# Side-chain replacements in a nanobody against a bdelloid U-box protein

The target is a U-box domain-containing protein from Bdelloidea, and the sequence used here may represent one domain of it. The site combines a helical surface with neighbouring loops that carry several nonpolar side chains.

Target sequence: MSSVDIQQYLICPLTLQLFNDPVTAEDGHTYERKAITEWITQHDTSPVTKKFLSINRLTPNCAIKDAVETFERQQAQRNIQSDVSIADANANG

Starting nanobody (VHH) sequence: EVQLVESGGGVVQPGRSLRLSCAASGFEIDYYAMHWVRQAPGKGLEWIGNILPLGTTQYNPSLKSLVTISRDDSTNTLYLQMNSLRAEDTAIYYCARGDPLYAYRYDDINYLDSWGKGTLVTVSS

A model of the two together, with the target as the first chain:
Amino acid sequence: MSSVDIQQYLICPLTLQLFNDPVTAEDGHTYERKAITEWITQHDTSPVTKKFLSINRLTPNCAIKDAVETFERQQAQRNIQSDVSIADANANG
Amino acid sequence: EVQLVESGGGVVQPGRSLRLSCAASGFEIDYYAMHWVRQAPGKGLEWIGNILPLGTTQYNPSLKSLVTISRDDSTNTLYLQMNSLRAEDTAIYYCARGDPLYAYRYDDINYLDSWGKGTLVTVSS
């Protein structure tokens, strides 16, 4: 897997960044906890389905969290073994 | 009906600044990743940057020092501020809407589902 071949399920749809604290909401979609929490302060609907969404129950997605950690560990090993510049585009908040 | 209408293009002198606008209708722009893309004469599409639903921006690294993307949710309008314009910035500038569920790279223009018709910016003396 190349360093830019990131699977969609590892990336939060609100931040377009790798998950750090992935949680699954009642709409069945997984979000970064801070992102969906902030979204709901401004909206009462799912950012995906556009239907009412409460965040009273956010379930940690341990499988995705583990998958992201594995991906990051593999990237760190590749970057240690490479001369290629590490300066690539990163999301900024 | 989803519509995106760019404006603010025109002829400007090198070194000047320009702000482009994109008026969106038929949807609320803070639910989508909104993008700016340009196409210089005889060239392919070049992604400029985006603004995500929560307001975070991402930029093409080669353009990051020259551009700023913002939006006004109350007027449903996307903006591109460009500074220190050069002749190579001559292009048609498009705004486009992305669905965050289908974009697994922030700069992937293949998943932009709605595009404006573009506004021409010509940088010449």

Numbering is sequential along each chain and follows no antibody scheme. The site includes target A35, E38, W39 and H43 on the helical surface, the loop segments P13 to L16 and T45 to K50, and nearby Q8 and H29. All structures and binding effects described here come from computation, not from measurement. Replacements are always in the binder, and each variant is compared with the parent sequence, the best design up to that point.

## Contacts across the three binder loops

The first variant combines D30G in CDR1 with L101F in CDR3. Binder D30 forms a hydrogen bond to target H43, while L101 rests against target P13 and V48 and bonds to Q8 through its backbone. The modelled interface deteriorates, and the parent sequence is kept. No reliable pose emerges, so the loss of the aspartate's hydrogen bond and crowding by the phenyl ring are only possible causes.

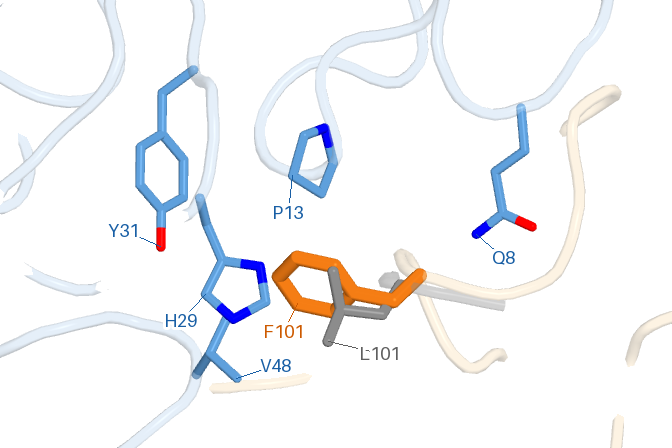
L101F is shown near target Q8, P13, H29 and V48, with the old side chain gray, the new one orange and target residues blue. Throughout, dashed lines are the polar contacts of just the one model drawn; the text goes by what most predictions agree on, which may be fewer bonds.

Y31S and Y32E replace adjacent CDR1 tyrosines. Binder Y31 lies against target W39, H43, P47 and K50 and hydrogen-bonds to T45; binder Y32 both touches and hydrogen-bonds to target K50. The modelled interface deteriorates sharply, and the binder cannot be placed with confidence. Glutamate could in principle pair with the lysine, but that apparently does not make up for removing two aromatic rings.

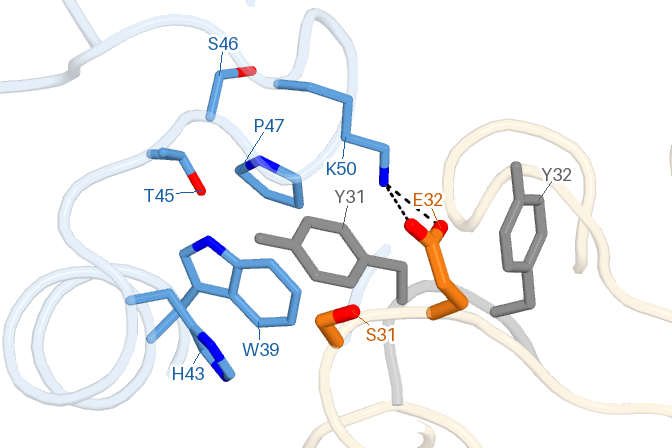
Y31S and Y32E are shown with target W39, H43, T45, P47 and K50.

N50F in CDR2 and Y102R in CDR3 alter residues that only graze target L16 and Q8, respectively. A large deterioration of the modelled interface follows, with no dependable pose. Such marginal contacts do not explain the result, although added bulk or charge might disturb the binder's own loops.

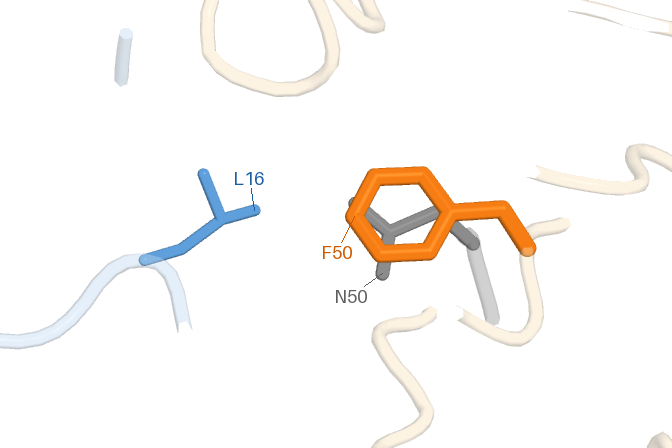
N50F is shown beside target L16.

The next variant pairs Y31F with P53H. Binder Y31 supplies the hydrogen bond to target T45, and P53 in CDR2 sits against target L14 and W39. Here the modelled interface deteriorates greatly and the pose is uncertain. Phenylalanine lacks the tyrosine hydroxyl, and histidine brings a polar ring to a nonpolar patch; either could be responsible.

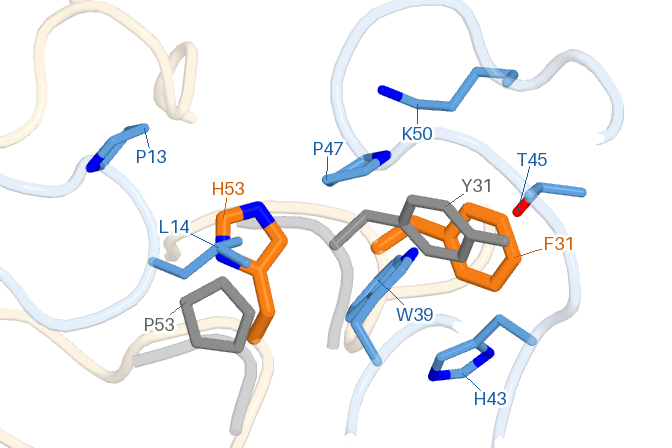
Y31F and P53H are shown among target L14, W39, H43, T45 and P47.

P53E and L54A change neighbouring CDR2 residues, of which the proline touches target L14 and W39 and the leucine covers target A35, E38 and W39. The modelled interface deteriorates severely, leaving no trustworthy pose. A carboxylate is probably costly to bury here, and alanine would cover much less of the helix.

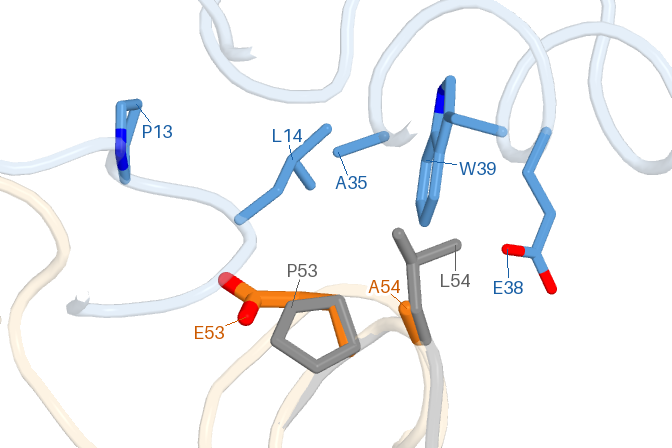
P53E and L54A are shown near target L14, A35, E38 and W39, with the variant laid onto the parent's pose.

Y31D replaces the ring that meets target W39, H43, P47 and K50, while Q58N shortens a CDR2 side chain that brushes target T15 and L16. The result is a strong deterioration of the modelled interface. No pose is reliable enough to inspect, but the small, charged aspartate is the likelier cause, given how much of the target the tyrosine covers.

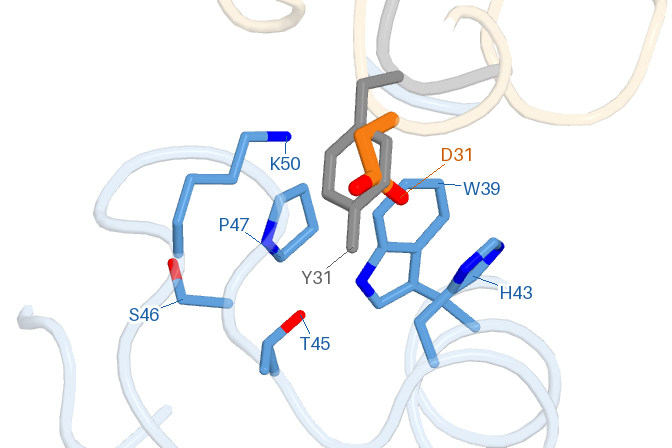
Y31D is shown with target W39, H43, T45, P47 and K50.

## The surface around target W39 and the interface rim

Still on the starting sequence, P53L is combined with D107L. Binder P53 contacts target L14 and W39, whereas D107 in CDR3 has no persistent target contact. The modelled interface improves greatly, and this variant becomes the parent sequence. The pose shifts, with L53 meeting the same target residues and L107 making no steady contact. Leucine plausibly fills the nonpolar patch better than proline, without the polarity of histidine or glutamate, although an indirect contribution from D107L cannot be excluded.

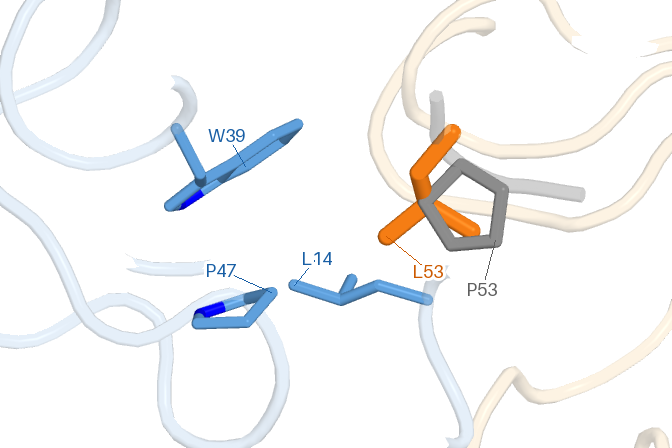
P53L is shown against target L14, W39 and P47.

Y31F is next paired with A103G. In the new parent, binder Y31 retains its contacts with target W39, H43, T45, P47 and K50, and A103 in CDR3 touches target L16. The modelled interface deteriorates. F31 stays against target W39, H43 and K50 but loses the T45 hydrogen bond and the P47 contact, while G103 scarcely reaches target L16. Both the tyrosine hydroxyl and the alanine methyl group may therefore be useful.

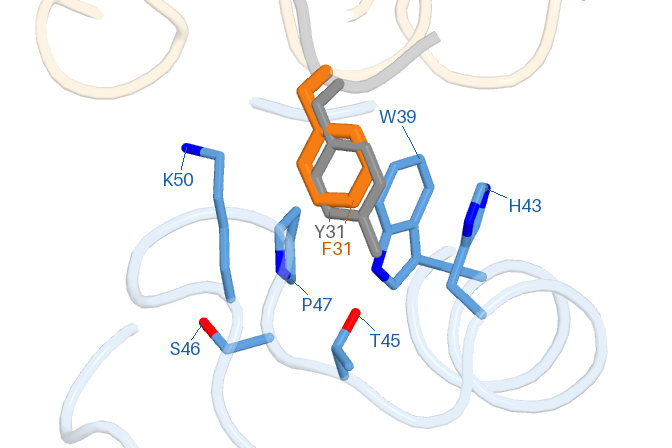
Y31F is shown among target W39, H43, T45, P47 and K50.

Q58M and L107I act at the periphery, where binder Q58 skims target L16 and L107 has no lasting contact. With this pair the modelled interface deteriorates. M58 makes fuller contact with target L16, I107 still has no steady partner, and the pose shifts. The local contacts do not explain the decline, which shows that an added nonpolar contact need not benefit the whole complex.

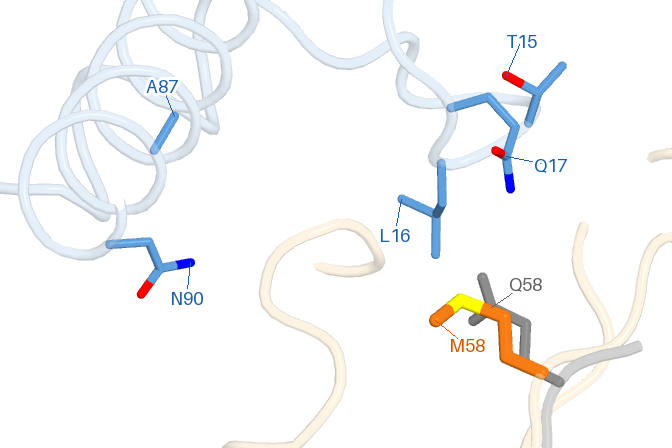
Q58M is shown near target T15, L16, Q17, A87 and N90.

L101V and Y106R both fall in CDR3. In this parent, L101 lies against target H29 and V48, and Y106 has no stable target contact. The modelled interface deteriorates as the pose moves. V101 only grazes target P13, and R106 finds no consistent partner. Valine is probably too short to reach the surface that leucine covers, though the new charge may also matter.

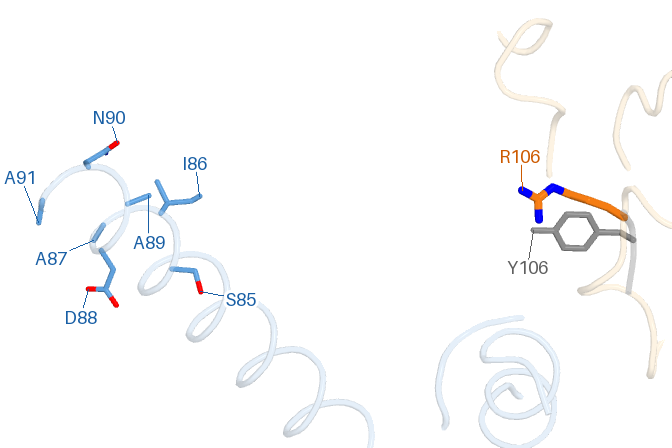
Y106R is shown with target residues S85 to A91.

D30L replaces the hydrogen-bond partner of target H43, and L54F enlarges the side chain lying on target A35, E38 and W39. The modelled interface deteriorates markedly, and no convincing pose is found. A leucine side chain cannot make the aspartate's hydrogen bond, and a rigid phenyl ring may fit poorly against the helix, but the two effects cannot be separated.

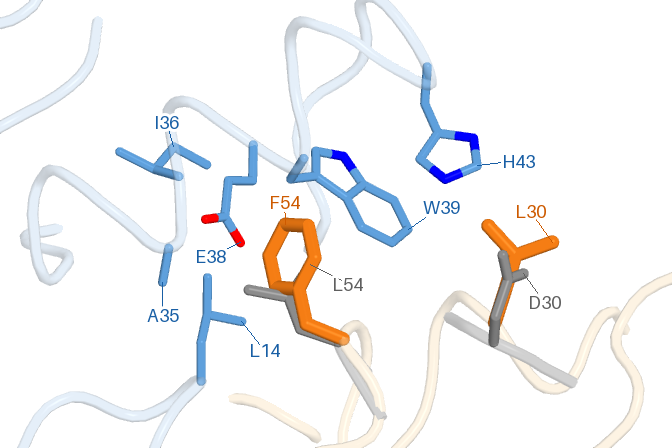
D30L and L54F are shown with target A35, E38, W39 and H43.

## The target loops around P13, L16 and V48

Q58N is now combined with P100V in CDR3. Binder Q58 makes only glancing contact with target L16, as does P100 with target P13 and P47. The modelled interface improves, and both replacements pass into the parent sequence. In a shifted pose, V100 settles against target P13 and V48, and binder L53 also reaches target P47. Because N58 remains marginal, the valine's fit between the nonpolar loops is the likelier explanation, although it is not tested alone.

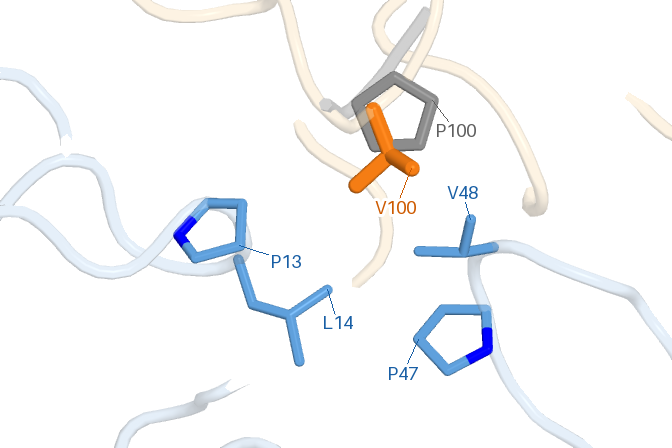
P100V is shown beside target P13, L14, P47 and V48.

Y32D and L52Y change residues that rest on target K50 and on target T15 and L16, respectively. A large deterioration of the modelled interface results. D32 hardly reaches the lysine, Y52 keeps target L16 but loses T15, and binder L54 loses target E38. The lysine seems better served by an aromatic ring than by an acid, consistent with the earlier Y32E variant, and the bulkier residue 52 may also displace CDR2.

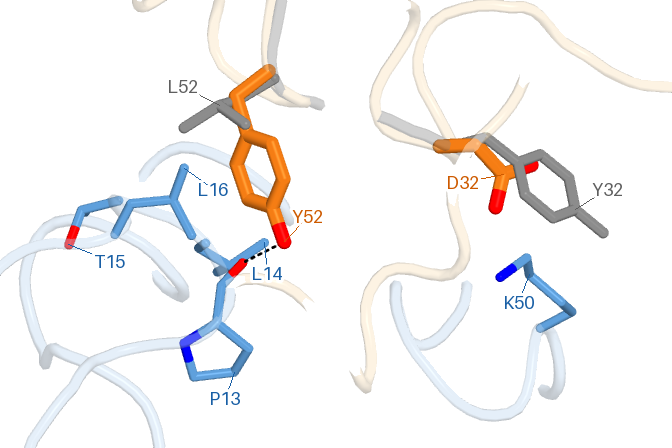
Y32D and L52Y are shown with target T15, L16 and K50.

A33V in CDR1 and Y102L in CDR3 replace residues that have no sustained contact with the target. The modelled interface improves, and the variant is adopted as the parent sequence. Neither new side chain engages the target steadily, but binder Y106 now lies against target L16. Direct contacts at the replaced positions do not account for the gain, which may reflect a change in how the binder loops are supported.

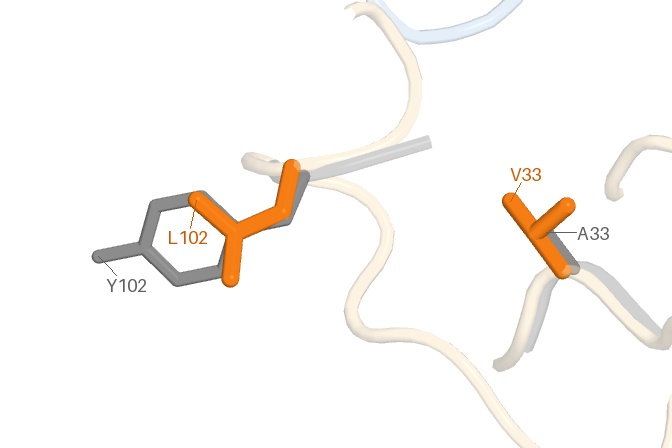
A33V and Y102L are shown, with no target residue close enough to be drawn.

## The flanks at target Q8 and K50

A103D and Y104R place charges where binder A103 touches target L16 and Y104 leans on target Q8. The modelled interface deteriorates sharply. D103 has no steady contact, while R104 hydrogen-bonds to the backbone of target I11 and touches P13 and L16. Binder R105 takes up target Q8, and binder L101 exchanges target H29 for P13. These new contacts apparently fail to offset the rearrangement of CDR3 or the cost of an acid near a leucine.

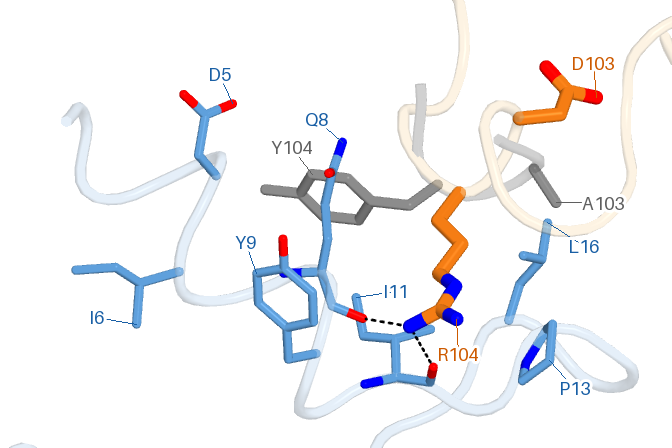
A103D and Y104R are shown near target Q8, I11, P13 and L16.

Y31R and Y104D replace the tyrosine that spans target W39, H43, T45, P47 and K50 and the one beside target Q8. Again the modelled interface deteriorates greatly. R31 keeps target W39, H43 and the T45 hydrogen bond, but loses P47 and holds K50 only through a backbone hydrogen bond. D104 still touches target Q8, to which binder R105 now bonds, and binder Y32 loses its hydrogen bond to target K50. Bonding to T45 may thus be insufficient without the ring, although D104 could share the blame.

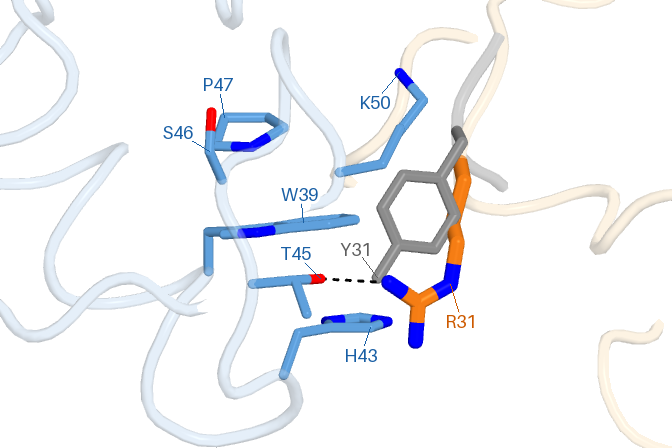
Y31R is shown among target W39, H43, T45, P47 and K50.

V100S and Y104V reduce the side chains that meet target P13 and V48 and target Q8, respectively. This pair makes the modelled interface deteriorate. The pose shifts, S100 has no lasting contact, and V104 moves onto target L16; binder L101 and A103 lose target H29 and L16, respectively. Serine is probably too small and polar for the valine's position, and the loss of the tyrosine may help unsettle the loop.

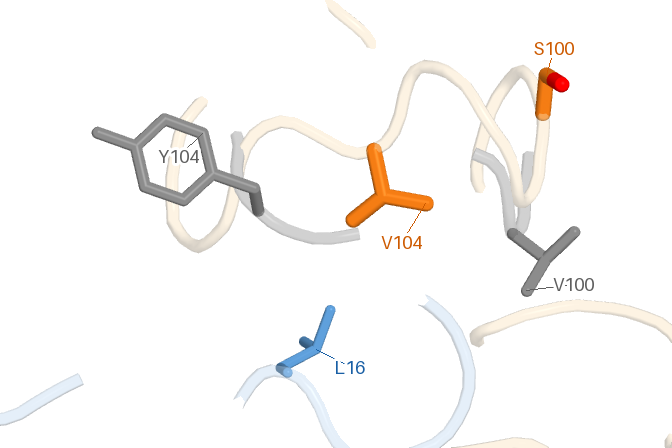
V100S and Y104V are shown with target L16, the parent binder being laid onto the variant's pose.

Y31S shrinks the residue lying between target W39, H43, P47 and K50, while Y104W enlarges the ring at target Q8. The deterioration of the modelled interface is large. S31 makes only a backbone hydrogen bond to target K50, binder Y32 loses its own bond to that lysine, and binder L101 moves from target H29 to P13. Since W104 preserves the contact with target Q8, the missing ring at position 31 is the more probable cause.

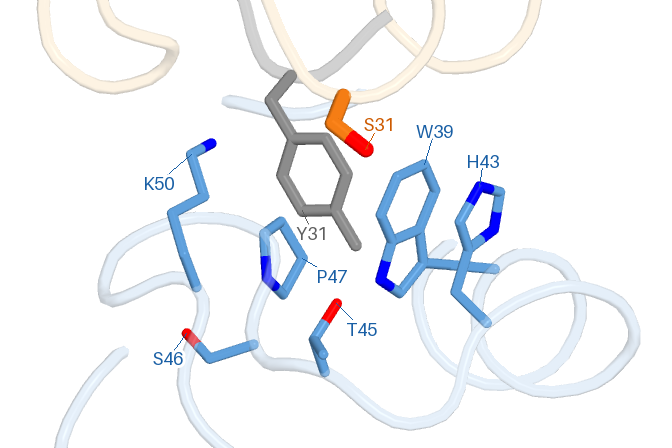
Y31S is shown with target W39, H43, T45, P47 and K50.

Y31L and L54I alter two residues that share target W39, with Y31 also reaching target H43, T45, P47 and K50, and L54 covering target A35 and E38. The modelled interface deteriorates severely. L31 is left with target W39 and a backbone hydrogen bond to K50, while I54 leaves the helix for target L14 and T15. Binder Y32 loses its hydrogen bond to target K50, and binder L101 gains target P13. Hydrophobicity alone appears insufficient, with shape mattering at one or both positions.

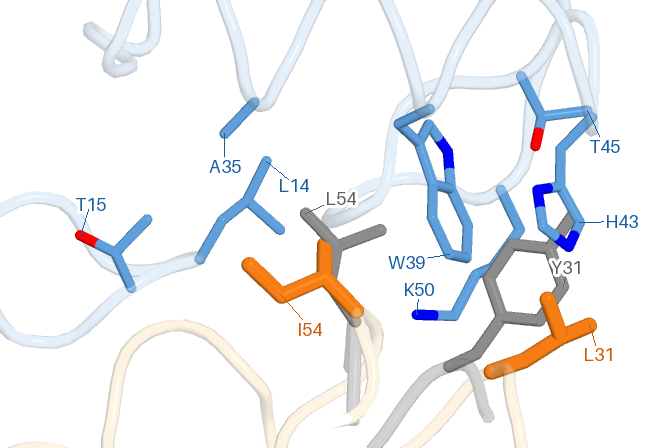
Y31L and L54I are shown near target L14, T15, A35, W39 and K50.

## The interface as a whole

The best design is the parent sequence established by A33V and Y102L. It carries A33V, P53L, Q58N, P100V, Y102L and D107L, and its modelled interface is confidently predicted and greatly improved over that of the starting nanobody.

Final sequence: EVQLVESGGGVVQPGRSLRLSCAASGFEIDYYVMHWVRQAPGKGLEWIGNILLLGTTNYNPSLKSLVTISRDDSTNTLYLQMNSLRAEDTAIYYCARGDVLLAYRYLDINYLDSWGKGTLVTVSS

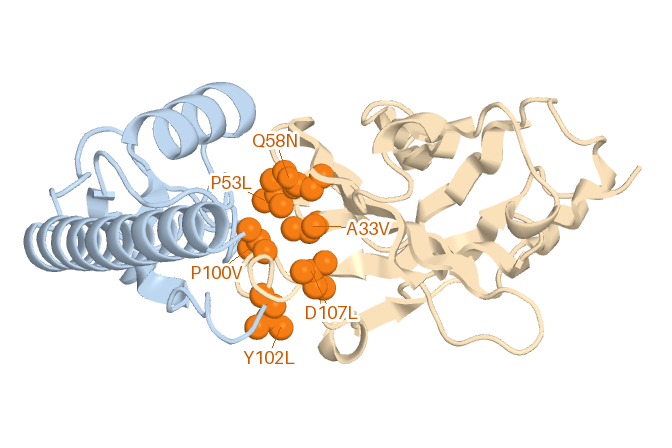
The final complex is shown with the target pale blue, the binder pale orange and the side chains that differ from the start as orange spheres.

The predictions favor a binder that covers the target's nonpolar residues with aliphatic side chains of suitable shape. In CDR2, these are L52 against target T15 and L16, L53 against target L14, W39 and P47, and L54 along the helix at target A35, E38 and W39. In CDR3, V100 and L101 cover target P13, H29 and V48, A103 and Y106 meet target L16, and Y104 rests on target Q8. Nonpolar residues at binder positions 33, 102 and 107 accompany improvements without steady target contact, so any benefit is presumably indirect.

In CDR1, the predictions favor tyrosine at position 31, where it combines broad ring contact with a hydrogen bond to target T45; every variant that replaces it fares worse. Beside it, binder D30 and Y32 supply hydrogen bonds to target H43 and K50.

Because all replacements come in pairs, preferences at single positions remain inferences. With that limit, the predictions argue against acids at binder positions 31 and 32, polar or charged residues at 53, 100 and 103, charges at 104, aromatic bulk at 52, and changes in the size or branching of the leucines at 54 and 101.